Our target was a bacterial endospore appendages core domain-containing protein, with this sequence: MGAKKYKPELWCYAFPCPPVPELCPPICNNVCGNIYLDSPVTNLEIWKAETSRKVIITLSVFSSFASTSTIKVRITRNFGNCVELMVSPGNTASATVDNVKLITVSHENKDIVEGKYCFSICVY

Our starting binder was a nanobody, with this one: QVQLQESGGGLVQPGGSLRLSCAASGFTFSNYDMNWVRQAPGEGREWVSSIGSGSGFTYYADSVKGRFTIARDNVKNTLYLLMDSLKSDDTAVYYCARSRGPFHIGVRAADSWGQGTQVTVSS

Here is the predicted structure of the unmutated complex.
């Protein structure tokens, strides 16, 4: 199916023409929550893709001054290298990552981790 | 009010198995992460295992990985702990505990507790 060829009033638009492809905006949602860990936990899954569609996430992870160790955030992609964020007490780290499959949080030993996360999740 | 009632404890020989249950009432059980915590005589409370409300992901302390299995039945509002290959070190009072919210794991992460059930492993 093709557009009718045209000149100055590129006349192909005066009669039935093939539809112009509609721009499909992504569907985006925001998710925020709290994290509290006082036990050794590795690979705590705070978000996991339930779709085969492409997902781009902008995330922000905050660790409060009450934390006694660094929060390790690992972002696993369907393709490409993992992205890791290290969030020390009292700080925030942020990233925008494409093709996101999984987001996990880990922390060392018996230390306390208290924090917050916010994700802007766009599905294409 | 939130109520958690553990059962299924008892005396068992090393290598034996037990299944603990925790009946929950007074809250929407399916919305909360749940935990098992144990306390050996003269010791502090030790986190054992947690299970998530949504996907049902499970987490275990290193000391029990591969031997214990946490499960939940959201229809019966019941939390379970299947304990296999029990050792004398597993002797403790086992508590069912409700997390304050998602991704709150550990002893201090709980806001409600049961009265506990005794598990004794000895020969």
């Amino acid at each position: 199916m093709g557009a009718k060829k045209y000149k100055p009033e590129l006349w192909c638009y005066a009669f039935p023409c093939p539809p112009v492809p509609e721009l499909c905006p992504p569907i985006c949602n925001n998710v925020c929550g709290n994290i509290y860990l006082d036990s050794p936990v590795t690979n705590l899954e705070i978000w996991k893709a339930e779709t085969s569609r492409k997902v781009i996430i902008t995330l922000s992870v905050f660790s409060s001054f009450a934390s006694t160790s660094t929060i390790k955030v690992r972002i696993t992609r369907n393709f490409g290298n993992c992205v890791e964020l290290m969030v020390s007490p009292g700080n925030t780290a942020s990233a925008t990552v494409d093709n996101v499959k999984l987001i996990t949080v880990s922390h060392e030993n018996k230390d306390i981790v208290e924090g917050k996360y916010c994700f802007s999740i766009c599905v294409y | 009010q939130v109520q958690l009632q553990e059962s299924g404890g008892g005396l068992v020989q090393p290598g034996g198995s037990l299944r603990l249950s925790c009946a929950a009432s007074g809250f929407t059980f399916s919305n909360y992460d749940m935990n098992w915590v144990r306390q050996a005589p003269g010791e502090g409370r030790e986190w054992v295992s947690s299970i998530g409300s949504g996907s049902g992901f499970t987490y275990y302390a290193d000391s029990v990985k591969g031997r214990f299995t946490i499960a939940r039945d959201n229809v019966k509002n019941t939390l379970y702990l299947l304990m296999d290959s029990l050792k004398s070190d597993d002797t403790a009072v086992y508590y069912c505990a409700r997390s304050r919210g998602p991704f709150h794991i550990g002893v201090r992460a709980a806001d409600s507790w049961g009265q506990g059930t005794q598990v004794t492993v000895s020969s």

Numbering runs sequentially along each chain, with no antibody scheme. The site comprised two target strands, N34 to Y36 and L37, and L44 to I46, the loop joining them, and nearby I112 and Y117. The nanobody's CDR3 ran along the first strand, CDR2 met the loop and second strand, and framework W47 rested against target S39.

All structures and outcomes here were computed, with nothing measured at the bench. Each variant was compared with the baseline, the best design up to that point.

We begin with F57D, F103I and R108W. F57 had touched target E45 and K48, F103 had nestled among target I35, L44, I46 and Y117, and R108 had formed a salt bridge with target D38. This variant was a far poorer predicted binder. It had no reliable pose, and the blame could not be assigned to any one swap.

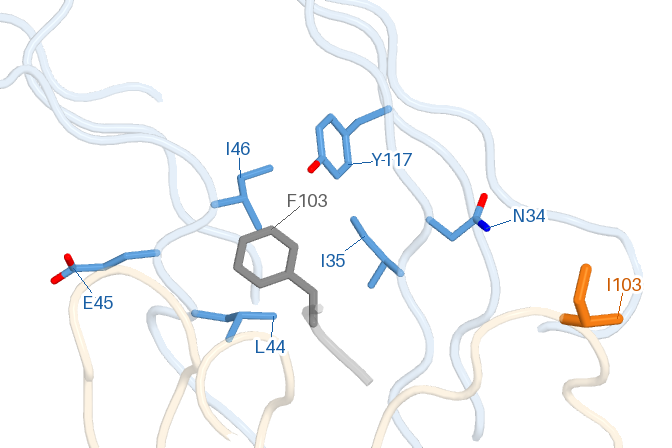
F103I overlaid on the baseline pose, with the old side chain gray, the new one orange, and target residues including I35, L44, I46 and Y117 blue. These views use one predicted model apiece and draw its polar contacts as dashes; the description keeps to bonds found in a majority of the models.

Next came R108Y alone. Besides pairing with target D38, the arginine had lain against target Y36 and I112. The swap was predicted to be very harmful, leaving no trustworthy binding geometry. Tyrosine has no positive charge, so the lost salt bridge was a likely cause.

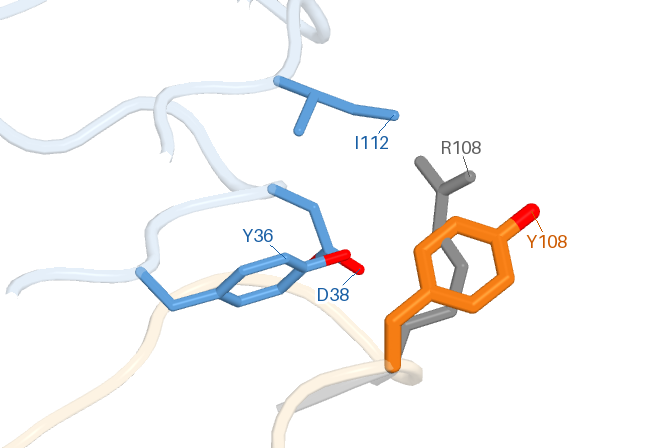
R108Y overlaid on the baseline pose, beside target Y36, D38 and I112.

Another variant combined P102G, H104S and I105F. P102 had grazed target N34, H104 had leaned on target N34 and Y36, and I105 had sat against target L37 and V41. The modelled interface deteriorated sharply, and the nanobody's placement became uncertain. A looser loop, lost packing or added bulk could each have contributed.

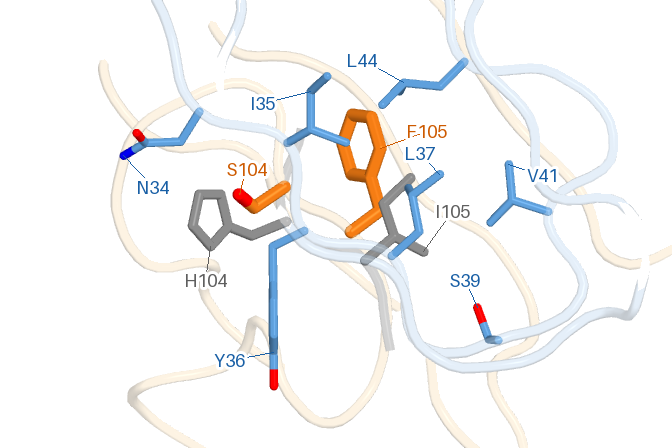
I105F and H104S near target N34, Y36, L37 and V41.

What about I105F by itself? That isoleucine had also hydrogen-bonded, backbone to backbone, with target Y36 and D38. The swap was predicted to destabilize the complex greatly. No dependable contacts emerged, but a rigid ring may have been too large for a place where the backbones came so close.

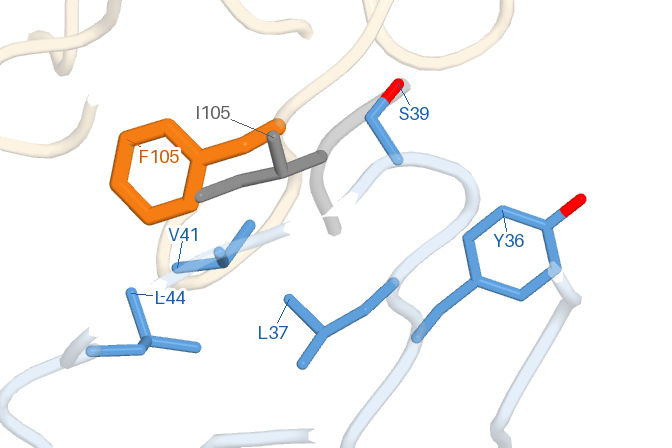
I105F among target Y36, L37, V41 and L44.

Then came F57S, F103G and H104F. The phenylalanines had covered parts of the target's second strand, while the histidine had touched target N34 and Y36. Together, the swaps were predicted to be very harmful, and no convincing pose remained. Removing both phenyl rings plausibly cost packing that a new one at 104 could not replace.

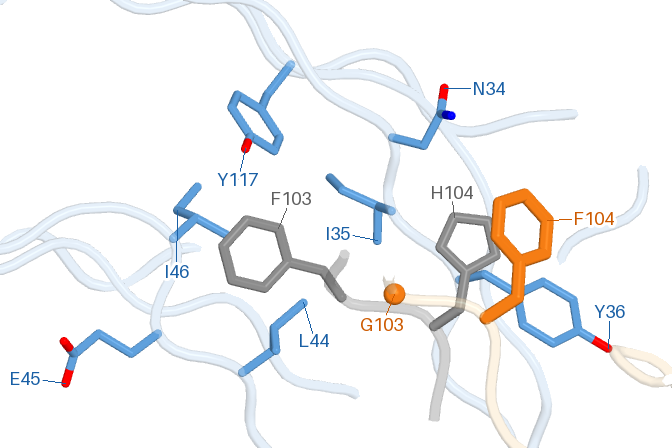
F103G and H104F with target N34, Y36, I46 and Y117.

R108Q put glutamine where arginine had met target Y36, D38 and I112. The result was a much poorer predicted binder, without a settled pose. Glutamine can donate hydrogen bonds but is shorter and neutral, which suggested that polarity alone was insufficient opposite target D38.

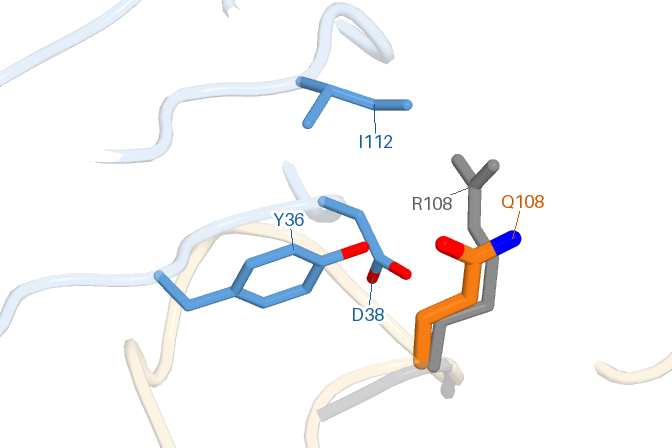
R108Q overlaid on the baseline pose, near target Y36, D38 and I112.

Now consider Y59W, F103Y and H104Y. Y59 had touched target V41 and L44 and hydrogen-bonded to the backbone of target E45, while F103 and H104 had lined the target's first strand. The modelled interface deteriorated badly, leaving the new contacts uncertain. All three positions stayed aromatic, so exact shape or hydrogen-bond geometry probably mattered somewhere among them.

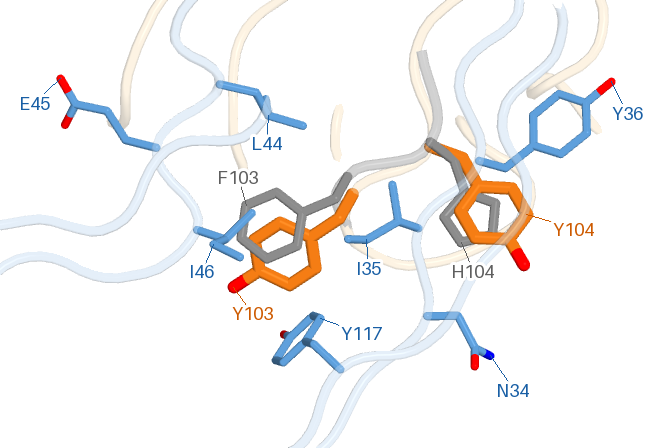
F103Y and H104Y overlaid on the baseline pose, with target N34, Y36, I46 and Y117.

G52L added a side chain in CDR2, where the glycine had made no consistent contact with the target. This swap was predicted to be helpful, and the variant became the baseline. L52 settled against target L44, and binder Y59 gained a hydrogen bond to the backbone of target N43. The leucine probably helped by covering hydrophobic surface that glycine could not reach.

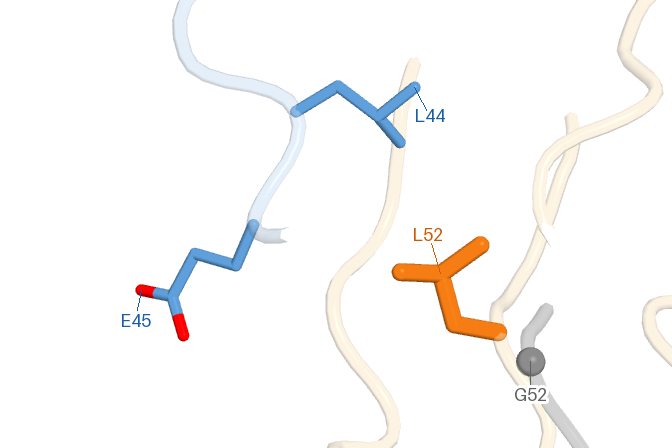
G52L beside target L44 and E45.

With L52 in place, the next variant carried F57M, Y59R and R100K. F57 had touched target E45, Y59 had hydrogen-bonded to the target backbone at N43 and E45, and R100 had only brushed target Y36. It was a far poorer predicted binder, with no credible pose. Losing the tyrosine's contacts was one plausible cause, though that swap was not isolated.

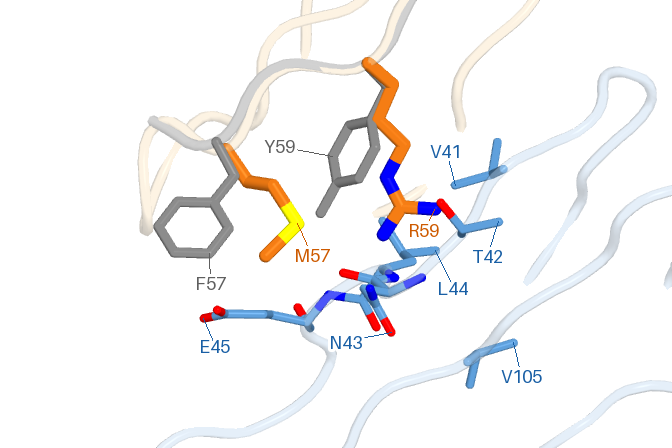
Y59R and F57M overlaid on the baseline pose, near target V41, N43, L44 and E45.

F57R, H104S and I105F followed. F57 had rested on target E45, H104 on target N34 and Y36, and I105 on target L37, V41 and L44. The combination was predicted to destabilize the complex severely, and its geometry was unresolved. Given its earlier behaviour alone, I105F may have been enough to explain this.

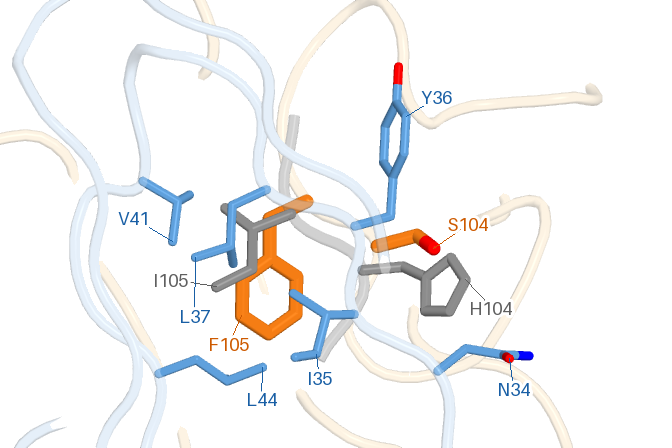
I105F and H104S with target N34, Y36, L37 and L44.

Take L52N, F103M and H104L next. L52 and F103 had shared target L44, F103 had also reached target I46 and Y117, and H104 had met target N34 and Y36. The modelled interface deteriorated greatly. Without a reliable pose, there were no new contacts to explain why.

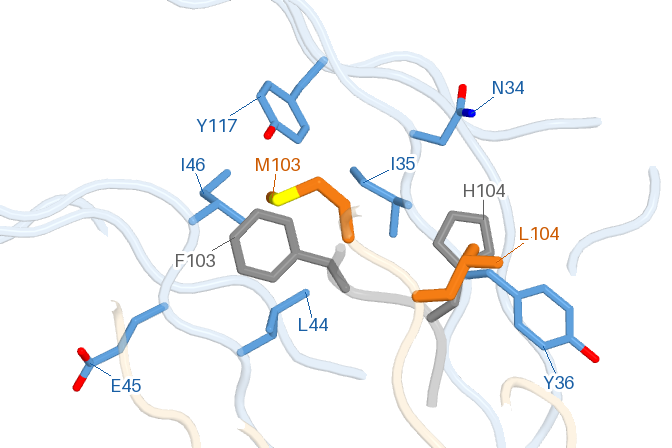
F103M and H104L near target N34, Y36, L44 and I46.

F103G alone removed the ring that had lain against target L44, I46 and Y117. This was predicted to be very harmful, and the nanobody could not be placed with confidence. Glycine offers no side-chain packing, and its flexibility may also have weakened this position's backbone pairing with target Y36.

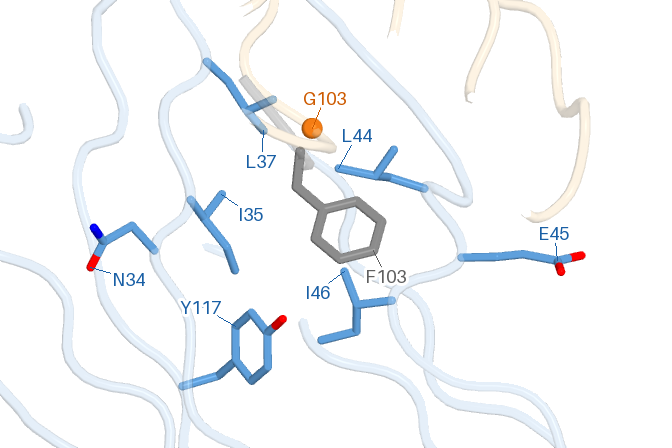
F103G overlaid on the baseline pose, among target I35, L44, I46 and Y117.

Y59F, F103Y and R108K removed one hydroxyl, added another and changed a charged group. The old residues had engaged, respectively, the target's N43 and E45 backbone, its patch around I46, and its D38. This was a much poorer predicted binder, again lacking a dependable pose. Phenylalanine could not have kept the tyrosine's side-chain hydrogen bonds at 59, but either other swap might also have been responsible.

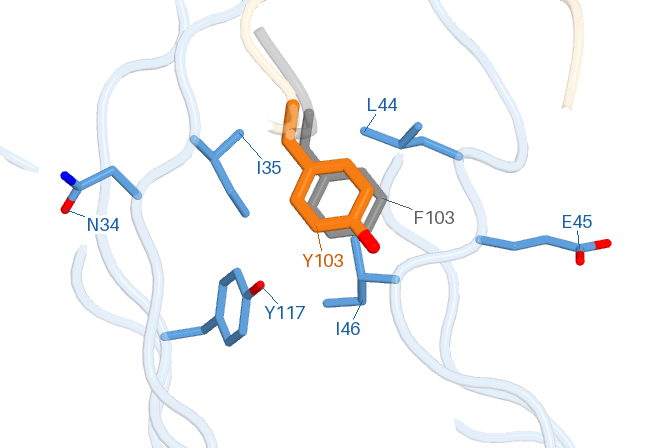
F103Y beside target I35, L44, I46 and Y117.

L52T, F57T and F103N made three hydrophobic side chains smaller and polar. L52 had touched target L44, F57 target E45, and F103 target L44, I46 and Y117. The modelled interface improved, and this variant became the baseline.

N103 kept the backbone hydrogen bond with target Y36, fitted against target I35 and I46, and formed a hydrogen bond to target Y117. T52 had no consistent contact, and T57 only skimmed target E45. Binder Y59 lost its bond to target N43, and binder I105 lost touch with target V41. The new hydrogen bond may have helped outweigh those losses, but because the swaps came together, none could take the credit alone.

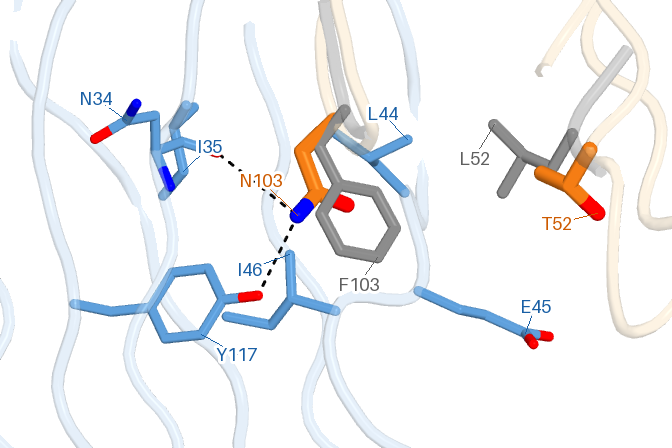
F103N and L52T with target I35, L44, I46 and Y117.

From that baseline, I105D replaced the isoleucine lying against target L37 and L44. It was predicted to destabilize the complex greatly, and no convincing pose was found. Burying a carboxylate beside leucines, close to the target's acidic D38, was probably costly.

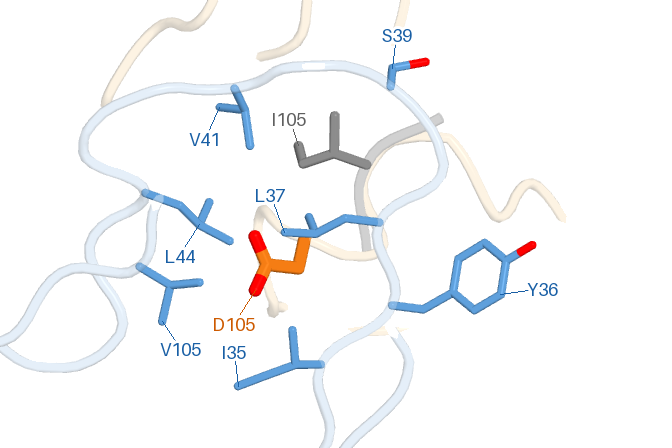
I105D overlaid on the baseline pose, near target Y36, L37, V41 and L44.

Another variant brought together T57A, I105R and V107A. T57 had grazed target E45, I105 had touched target L37 and L44, and the backbone of V107 had hydrogen-bonded to target D38. It was a far poorer predicted binder, with uncertain placement. A long, charged side chain at hydrophobic position 105 was the likeliest problem, although the alanines were not tested separately.

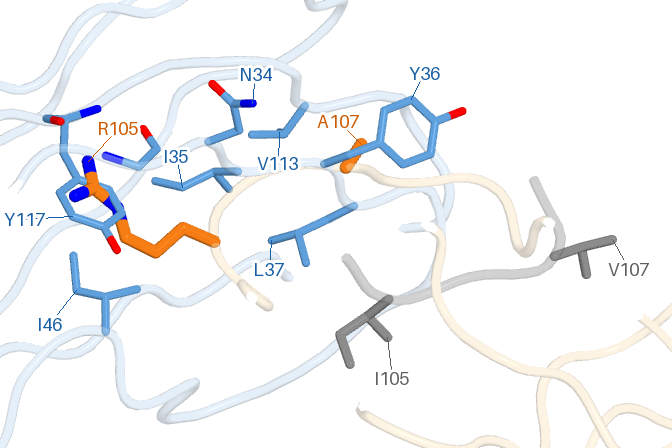
I105R and V107A overlaid on the baseline pose, with target I35, Y36, L37 and I46.

The best design overall therefore differed from the start by G52T, F57T and F103N, giving this sequence: QVQLQESGGGLVQPGGSLRLSCAASGFTFSNYDMNWVRQAPGEGREWVSSITSGSGTTYYADSVKGRFTIARDNVKNTLYLLMDSLKSDDTAVYYCARSRGPNHIGVRAADSWGQGTQVTVSS

It was a far better predicted binder than the starting nanobody, although confidence in its modelled interface was only moderate.

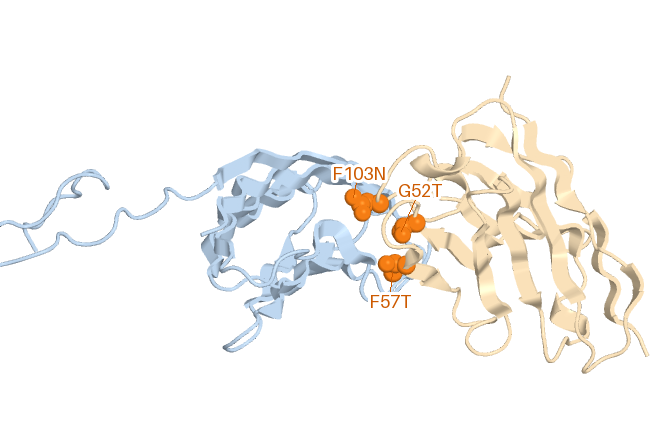
The whole final complex, with the target pale blue, the binder pale orange, and side chains that differ from the start as orange spheres.

So what did this target want? The predictions favored a CDR3 whose backbone, at 103, 105, 107 and 108, hydrogen-bonded along target Y36 and D38. On that support they favored isoleucine at 105, against the target's leucines, and arginine at 108, opposite target D38. At 103, the best design offered a compact amide that could bond to target Y117, accompanied by threonines at 52 and 57, where large hydrophobic side chains were dispensable in that combination.

That design also kept binder Y59, bonded to the backbone of target E45, and binder H104, against target N34 and Y36, though these were only ever changed alongside other positions. Binder W47 and A109 made contacts too, but were never varied. The clearest things to avoid, according to the predictions, were glycine at 103, a bulky ring or a charge at 105, and a neutral replacement for the arginine at 108.